Designing a nanobody against the trigger factor PPIase domain

The target is the FKBP-type PPIase domain of trigger factor from Frankia alni. Trigger factor is a bacterial chaperone that helps newly made proteins fold.

Target sequence: GDFVSLDLSAQADGKPIEGAEATGLSYEVGSGNLIEGLDEAIVGAADGESRTFTTELLAGDQAGQQAEVTATVRGVKEKELP

Starting nanobody: EVQLVESGGGLVQAGGSLGLSCSASGLTDDHYEYGWYRQAPGKQREFVARIFLVLDVRYADTVKGRFTISRDNAKNTVYLQMNSLKPEDTAVYYCSSTDSHGNPYWGQGTLVTVSS

Structure prediction before any mutation:
């Protein structure tokens, strides 16, 4: 899959979850290795587009609770050769 | 320079518990993923656990239910709590992290010995 740069954030009950933010994260679309639901949510997203999905938290003080994750695509890049 | 330093290793009897920690320093960008790997004598290094942000954890099947990974972002520290230890858990345990560009970093390891 293609690589994208993602910004991630998460909320529970409309409040930001501390420690659930990432900026400029390089991610290979389709890898399935970060969080459940991410690949489905970002399929077809354009540069600058945000997608939101719900997932169950598996870590942190609020593990076991549902969170709304927002992923913003900051750039779509094909896998580049050196 | 990024450095990962493990501590908490030692000798423990089977059925016992041990907590490992890993302190990260020298970070030049955010590291969103931390993990633990182990290498027993004569074997290849194998995955134990990883944590991504405060969102997701994953474990090797051989440790599920016995080991717990956690992190403290304020201290740039990741932990591995090991319960119900078995002699086959004997290994050097390595901390790892991945920066935002996908580059991996490794600690030097801490030895855990589980005696029967």
């Amino acid at each position: 899959g293609d690589f994208v740069s993602l910004d991630l954030s998460a909320q529970a009950d409309g409040k930001p979850i501390e420690g659930a933010e990432a900026t400029g994260l390089s991610y290979e679309v389709g890898s399935g290795n970060l969080i459940e639901g991410l690949d489905e949510a970002i399929v077809g997203a354009a540069d600058g587009e945000s997608r939101t999905f719900t997932t169950e938290l598996l870590a942190g003080d609020q593990a076991g609770q549902q969170a709304e994750v927002t992923a913003t695509v900051r750039g779509v890049k094909e896998k580049e050769l050196p | 320079e990024v450095q990962l330093v493990e501590s908490g290793g030692g000798l423990v009897q089977a059925g016992g518990s041990l907590g490992l920690s890993c302190s990260a320093s020298g970070l030049t960008d955010d590291h969103y993923e931390y993990g633990w790997y182990r290498q027993a004598p004569g074997k290849q290094r194998e995955f134990v656990a990883r944590i991504f942000l405060v969102l997701d954890v994953r474990y090797a099947d051989t440790v599920k239910g016995r080991f717990t990974i956690s992190r403290d972002n304020a201290k740039n520290t990741v932990y591995l709590q090991m319960n119900s230890l078995k002699p086959e858990d004997t290994a050097v345990y390595y901390c790892s992290s991945t920066d935002s560009h996908g580059n991996p970093y490794w600690g030097q390891g801490t030895l855990v010995t589980v005696s029967s």

The site on the target spans strand residues Leu8 to Ala10, Ala22 to Ser26, Glu56, Leu57 and Val69, and loop residues Ile17 to Glu21, Gly32 to Ile35, Leu58 and Ala59. Numbering is sequential along each chain, with no antibody scheme.

Nothing here is measured: every structure and every effect on binding is a computed prediction. Each mutant is built from the best design so far, the incumbent, and compared with it. Mutations are always in the binder.

The first mutant changes arginine 50 to asparagine and phenylalanine 52 to leucine, both in CDR2. Arg50 hydrogen-bonds to the target backbone at Asn33 and Leu34, while Phe52 rests against the target's Leu8, Leu25, Leu34 and Ile35. Would you expect this pair to destabilise the complex?

Result: Yes, the complex is likely destabilised. No reliable binding arrangement emerges. Shorter side chains may fall short of their partners, but neither mutation can be blamed alone.

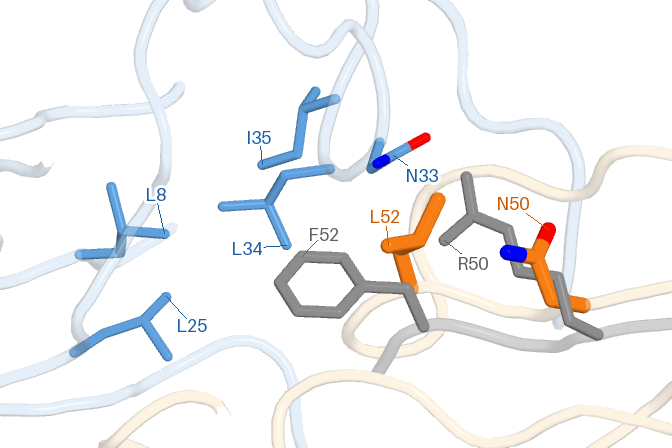
Arginine 50 to asparagine and phenylalanine 52 to leucine near target Leu8, Leu25, Asn33, Leu34 and Ile35, with old side chains gray, new ones orange and target residues blue. Only one of the repeated predictions is pictured each time, with dashes for its possible hydrogen bonds; the text goes by what most predictions agree on, which may be fewer bonds.

Leu53 in CDR2 touches the target's Ala20 and Glu21, and Ser100 in CDR3 makes a backbone-to-backbone hydrogen bond with its Ser26. This mutant changes leucine 53 to isoleucine and serine 100 to arginine. Does it bind the target better or worse than the incumbent?

Result: Better; predicted binding improves, and this becomes the incumbent. Ile53 touches only Ala20. Arg100 keeps the Ser26 bond, lies along the target's Gly24 and Leu25, and hydrogen-bonds to its Thr23 backbone. The binder's Val54 also gains backbone bonds to target Leu58 and Ala59. Arginine's reach is a plausible explanation, though this mutant cannot separate the mutations.

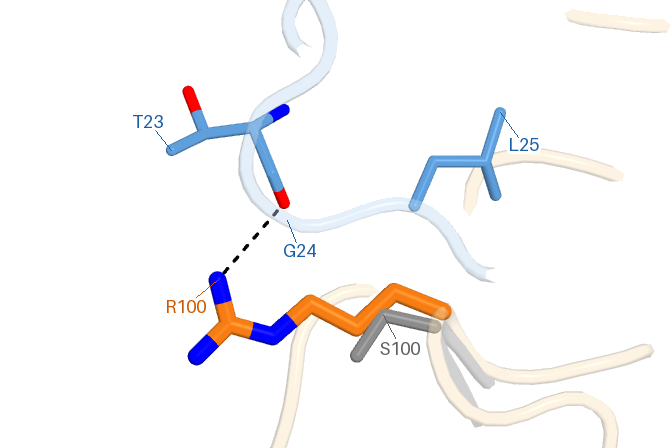
Serine 100 to arginine beside target Thr23, Gly24 and Leu25.

Val57 in CDR2 leans on the target's Leu58. Is valine 57 to leucine deleterious to binding?

Result: No, it is predicted to be neutral, so valine stays. Leucine meets the same partner, while the binder's Ile51 loses touch with target Ala59. The extra carbon seems to buy nothing.

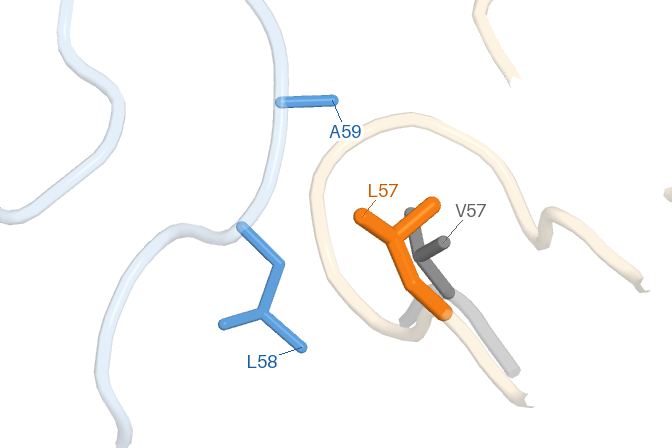
Valine 57 to leucine beside target Leu58 and Ala59.

The binder's Phe52 sits among the target's Leu8, Leu25, Leu34 and Ile35. Would you expect phenylalanine 52 to tyrosine to destabilise the complex?

Result: Yes, the complex is likely less stable. Tyrosine keeps only Leu34, and the binder's Val54 loses its backbone bonds to the target. The added hydroxyl probably fits poorly among hydrocarbon side chains, which offer it no hydrogen bond.

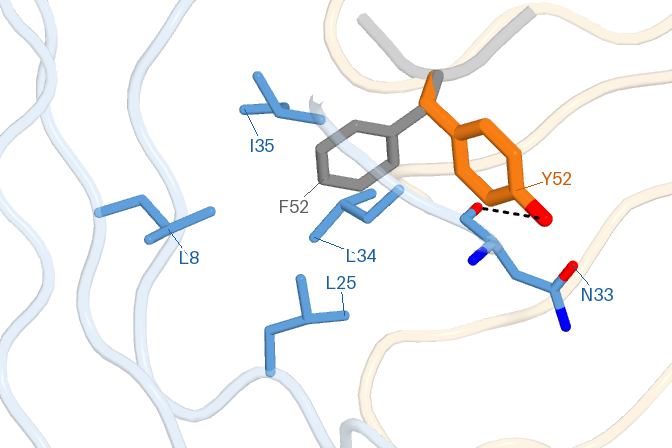
Phenylalanine 52 to tyrosine near target Leu8, Leu25, Leu34 and Ile35.

His101 in CDR3 only grazes the target's Ser26. Does histidine 101 to glutamine bind better or worse than the incumbent?

Result: Neither; predicted binding is about the same, and histidine stays. Glutamine merely brushes target Gly24 and Ser26, suggesting that this position is peripheral.

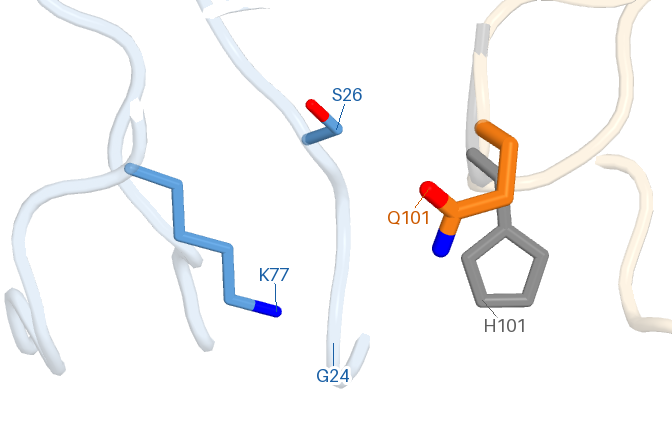
Histidine 101 to glutamine near target Gly24 and Ser26.

Glu33 in CDR1 has no consistent contact with the target. Is glutamate 33 to isoleucine deleterious?

Result: No, it is predicted to be advantageous, and Ile33 joins the incumbent. It reaches the target's Leu34, and the binder's Tyr32 regains an earlier contact with target Leu25, although Val54 gives up its backbone bonds. A nonpolar side chain probably suits the edge of this hydrophobic patch better than a charge does.

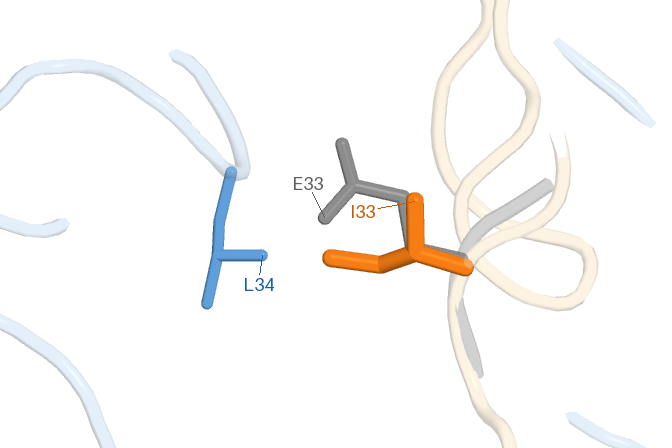
Glutamate 33 to isoleucine beside target Leu34.

The binder's Arg100 runs along the target from Thr23 to Ser26. Would you expect reverting arginine 100 to serine to destabilise the complex?

Result: Yes, it likely does. Only the backbone bond to Ser26 survives. With this mutation isolated, the arginine side chain does appear to contribute, presumably by covering the strand and bonding to Thr23.

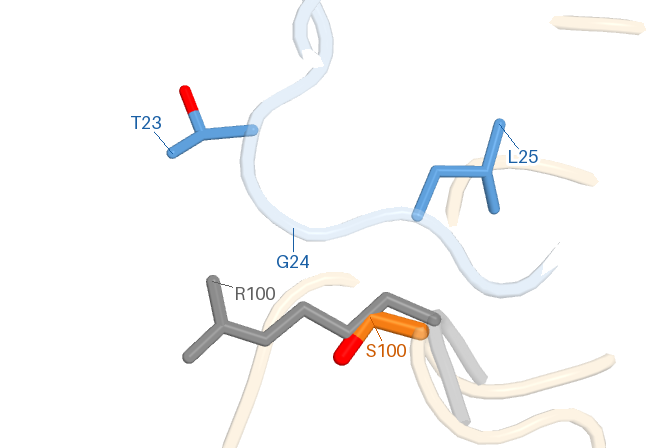
Arginine 100 to serine beside target Thr23, Gly24 and Leu25.

Asp56 in CDR2 lies against the target's Ile35. If you were choosing a mutant to order, would aspartate 56 to glutamate bind better or worse?

Result: Worse; predicted binding drops. Glutamate touches target Leu58 instead, and the binder's Arg50 loses its bond to the target's Leu34 backbone. The charge is unchanged, so the extra length is the likely problem.

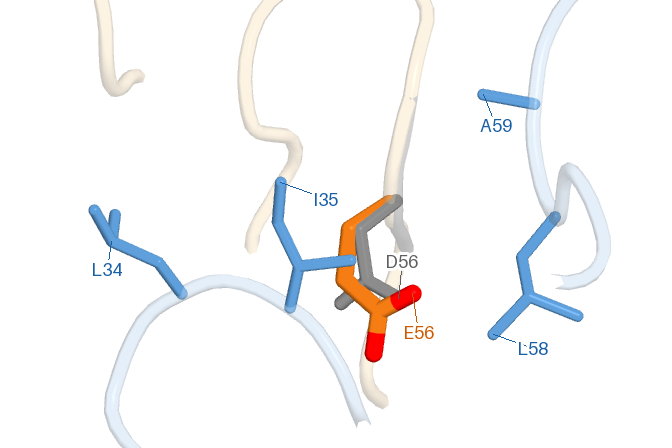
Aspartate 56 to glutamate near target Leu34, Ile35 and Leu58.

With Ile33 now in the binder, Phe52 still contacts the target's Leu8, Leu25, Leu34 and Ile35. Is phenylalanine 52 to tyrosine deleterious in this setting?

Result: Yes, it is predicted to be strongly deleterious. Tyrosine touches only target Asn33 and Leu34, and the binder's Arg50 loses its bonds to the backbone of both. Again the hydroxyl seems to keep the ring from settling into the hydrophobic patch.

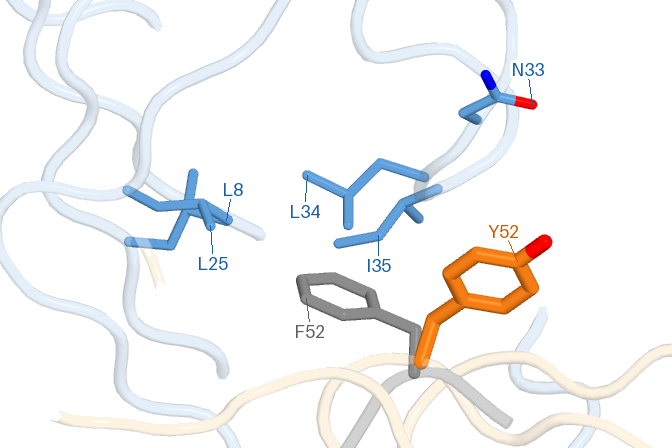
Phenylalanine 52 to tyrosine near target Leu8, Leu25, Asn33, Leu34 and Ile35.

The incumbent retains Asp56 against the target's Ile35. Would you expect aspartate 56 to glutamine to destabilise the complex?

Result: Yes, the complex is likely destabilised. Glutamine keeps Ile35, adds target Leu58 and hydrogen-bonds to the target's Glu56 backbone. However, the binder's Arg50 loses its Leu34 bond and its Leu55 leaves Ile35. A longer side chain, charged or not, appears to unsettle its neighbours.

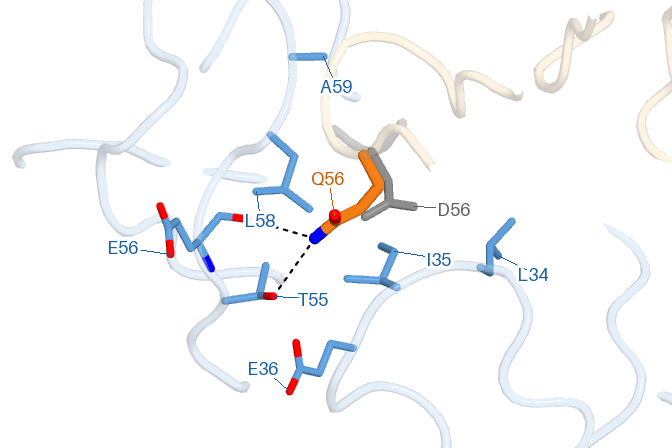
Aspartate 56 to glutamine near target Ile35, Glu56 and Leu58.

A smaller residue can also replace the binder's Asp56 beside target Ile35. Does aspartate 56 to serine bind better or worse?

Result: Worse; binding is expected to weaken. Serine hydrogen-bonds to the target's Leu34 backbone, but neither it nor the binder's Leu55 touches Ile35. Taken together, the replacements suggest that aspartate's combination of short length and charge suits this loop.

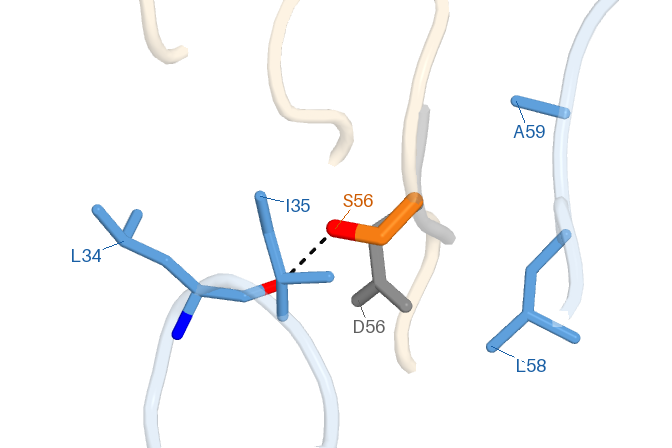
Aspartate 56 to serine near target Leu34 and Ile35.

In CDR2, Ile53 touches the target's Ala20, and Arg58 hydrogen-bonds to the target backbone at Gly32 and Leu34. Is isoleucine 53 to methionine together with arginine 58 to threonine deleterious?

Result: Yes, the pair is predicted to be deleterious. Methionine spreads over target Ala20, Glu21 and Ala22, but threonine makes no lasting contact, and the binder's Arg50 loses its Leu34 bond. The lost backbone bonds may outweigh the added packing, though neither mutation is tested alone.

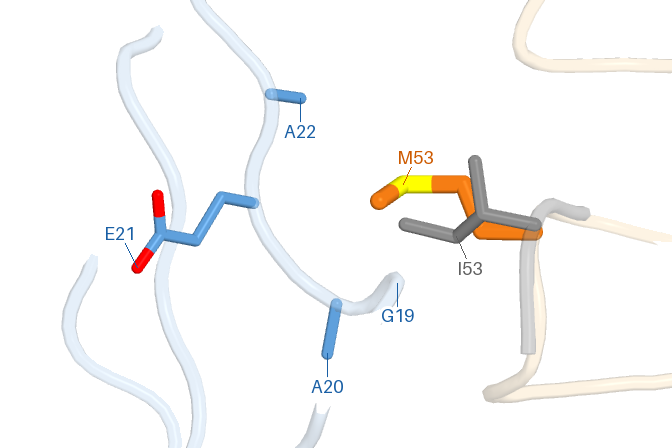
Isoleucine 53 to methionine beside target Ala20, Glu21 and Ala22.

The incumbent's Ile53 contacts only target Ala20. Would you expect reverting isoleucine 53 to leucine to destabilise the complex?

Result: No, stability likely stays the same, and isoleucine remains. Leucine touches target Glu21 as well, with no evident benefit. This points to Arg100 as the main source of the earlier double mutant's gain.

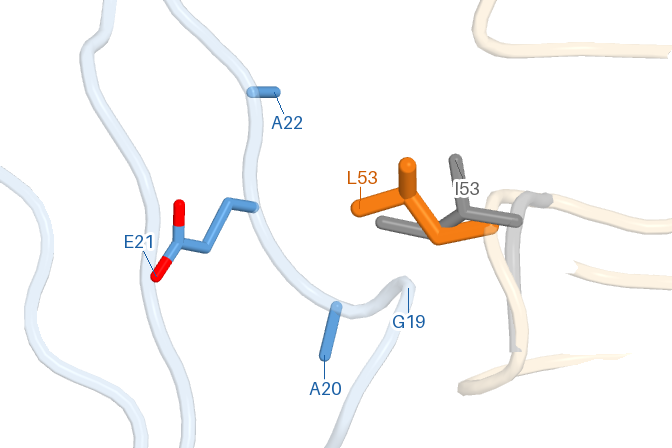
Isoleucine 53 to leucine beside target Ala20 and Glu21.

Leu55 in CDR2 sits against the target's Ala20 and Ile35 and shares a backbone hydrogen bond with its Leu58. Does leucine 55 to isoleucine bind better or worse?

Result: Neither; predicted binding is about the same, so leucine stays. Isoleucine keeps those contacts and adds target Leu57, while the binder's Asp56 loses Ile35. Reshaping a side chain of the same size seems to be an even trade.

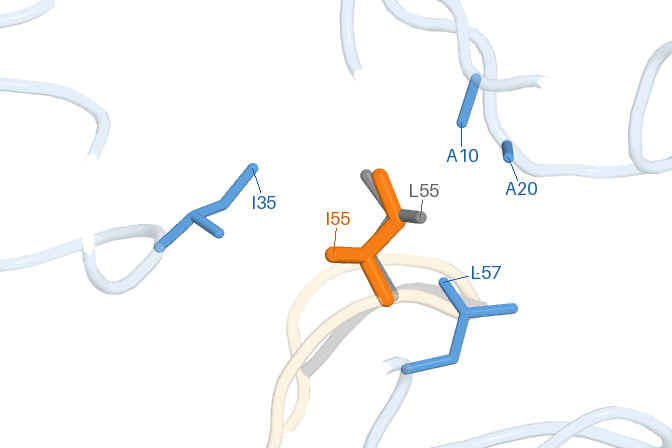
Leucine 55 to isoleucine near target Ala20, Ile35 and Leu57.

An aromatic residue could also take the place of the binder's Leu55, between target Ala20 and Ile35. Is leucine 55 to tyrosine deleterious?

Result: No, it is predicted to be advantageous, and Tyr55 enters the incumbent. It keeps leucine's contacts, extends to the target's Leu8, Ala10, Leu57 and Val69, and hydrogen-bonds to the Ala20 backbone. The binder's Val54 recovers its backbone bonds to target Leu58 and Ala59, although Arg50 loses its Leu34 bond. The ring probably fills space that leucine leaves empty, and here a hydroxyl has a partner within reach.

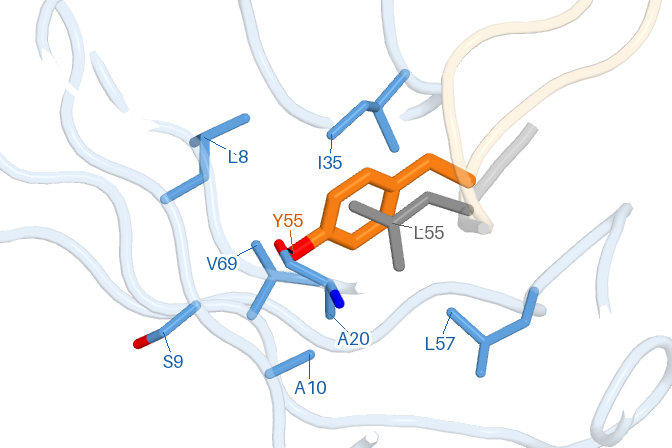
Leucine 55 to tyrosine among target Leu8, Ala10, Ala20, Ile35, Leu57 and Val69.

The binder's Tyr55 now occupies that pocket and bonds to target Ala20, while Arg100 lines the target from Thr23 to Ser26. Would you expect tyrosine 55 to phenylalanine with arginine 100 to leucine to destabilise the complex?

Result: Yes, the complex is likely destabilised. Phenylalanine keeps most of the packing but loses target Leu8 and the bonds to Ala20 and Leu58. Leucine still covers target Gly24 and Leu25 but loses the Thr23 bond. Hydrogen bonding probably matters, though the cost cannot be divided between the positions.

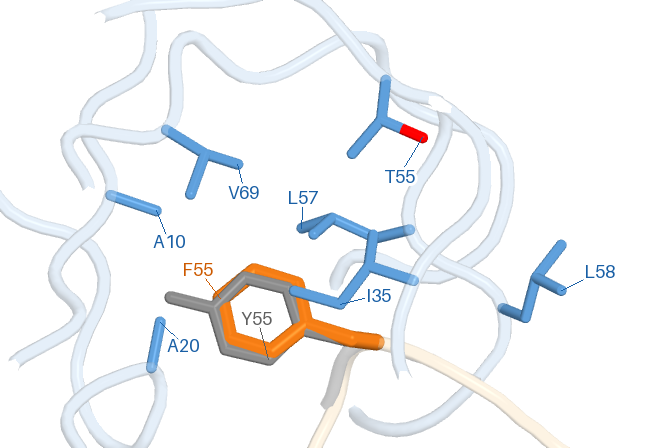
Tyrosine 55 to phenylalanine among target Ala10, Ala20, Ile35, Leu57 and Val69.

The binder's Phe52 remains nestled among target Leu8, Leu25, Leu34 and Ile35. Does phenylalanine 52 to serine bind better or worse?

Result: Far worse; predicted binding falls sharply, and the binder has no dependable placement on the target. A small polar residue presumably leaves a gap in the hydrophobic centre of the interface.

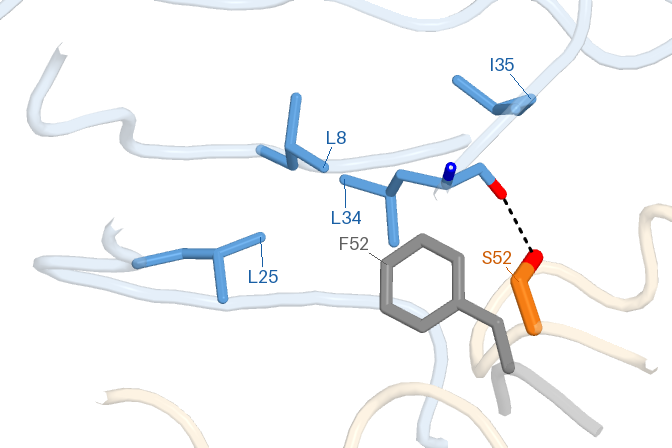
Phenylalanine 52 to serine near target Leu8, Leu25, Leu34 and Ile35.

The binder's Tyr55 and Arg100 each combine packing with a bond to the target backbone, at Ala20 and Thr23 respectively. Is tyrosine 55 to methionine with arginine 100 to glutamine deleterious?

Result: Yes, it is predicted to be deleterious. Methionine misses target Leu8, Ala10 and the Ala20 bond, and glutamine keeps only the backbone bond to Ser26. Some neighbouring contacts return, but the binder's Val54 loses its backbone bonds. Either mutation, or both, could be responsible.

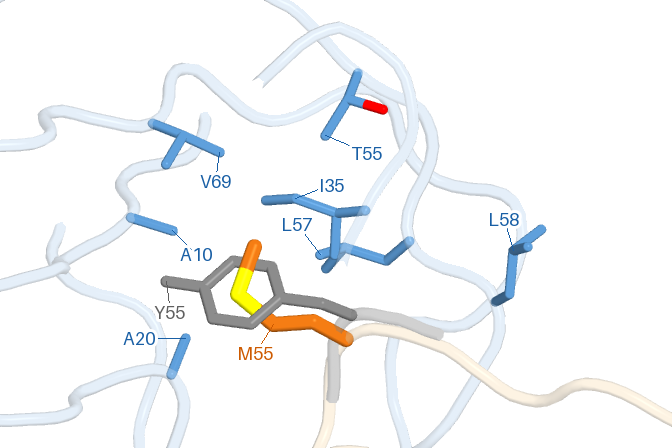
Tyrosine 55 to methionine near target Ala10, Ala20, Ile35, Leu57 and Val69.

Tyr32 in CDR1 covers the target's Ala22 and Leu25 and hydrogen-bonds to its Thr23 backbone. Would you expect tyrosine 32 to aspartate to destabilise the complex?

Result: Yes, the complex is likely destabilised severely. Aspartate scarcely reaches Ala22 and Leu25, and the Thr23 bond is gone. The binder's Arg100 picks up packing against Ala22 and Thr23, apparently without compensating. A short, charged side chain probably cannot replace a ring on this nonpolar surface.

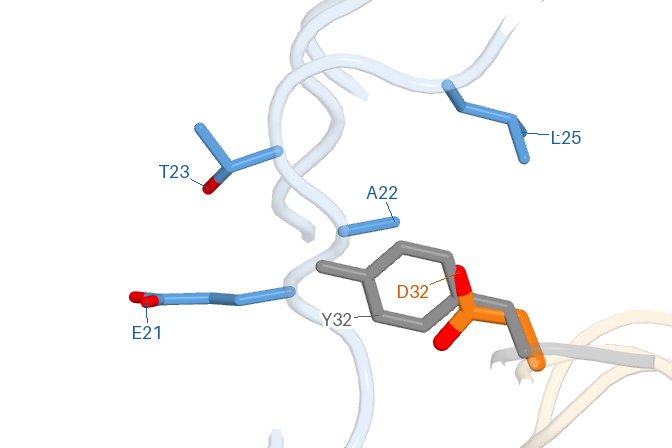
Tyrosine 32 to aspartate near target Ala22, Thr23 and Leu25.

The best design overall carries glutamate 33 to isoleucine, leucine 53 to isoleucine, leucine 55 to tyrosine and serine 100 to arginine. It is predicted to bind far better than the starting nanobody, with a confidently modelled interface.

Final sequence: EVQLVESGGGLVQAGGSLGLSCSASGLTDDHYIYGWYRQAPGKQREFVARIFIVYDVRYADTVKGRFTISRDNAKNTVYLQMNSLKPEDTAVYYCSSTDRHGNPYWGQGTLVTVSS

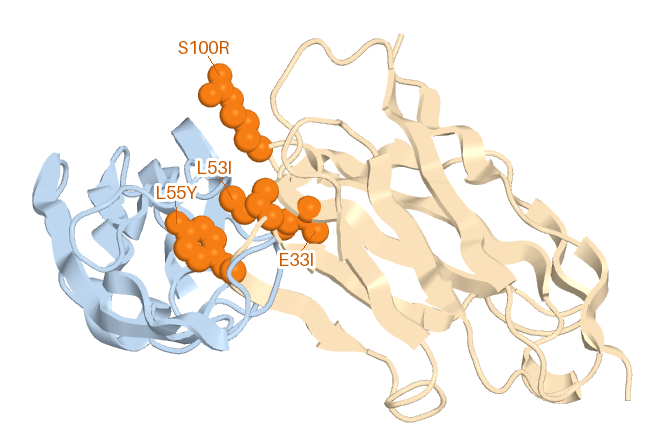
The whole final complex, with the target pale blue, the binder pale orange and the side chains that differ from the start as orange spheres.

For this target, the predictions favor aromatic side chains on its hydrophobic surface, surrounded by hydrogen bonds to its backbone. Binder position 52 wants phenylalanine against target Leu8, Leu25, Leu34 and Ile35. Position 55 wants tyrosine, which reaches target Ala10, Leu57 and Val69 and bonds to Ala20. Tyrosine at 32 and arginine at 100 suit the target strand around Thr23, each supplying both packing and a hydrogen bond.

Around these anchors, the predictions favor aspartate at binder position 56 and isoleucine over glutamate at 33, although Ile33 is not among the final model's steady contacts. The binder's Arg50 and Arg58 bond to the target loop at Asn33 and Gly32 and seem worth keeping, but each is changed only in a double mutant. Positions 53, 57 and 101 tolerate the conservative swaps tried. The changes to avoid are tyrosine or serine at 52, aspartate at 32, serine at 100, glutamate, glutamine or serine at 56, and giving up Tyr55 and Arg100 together.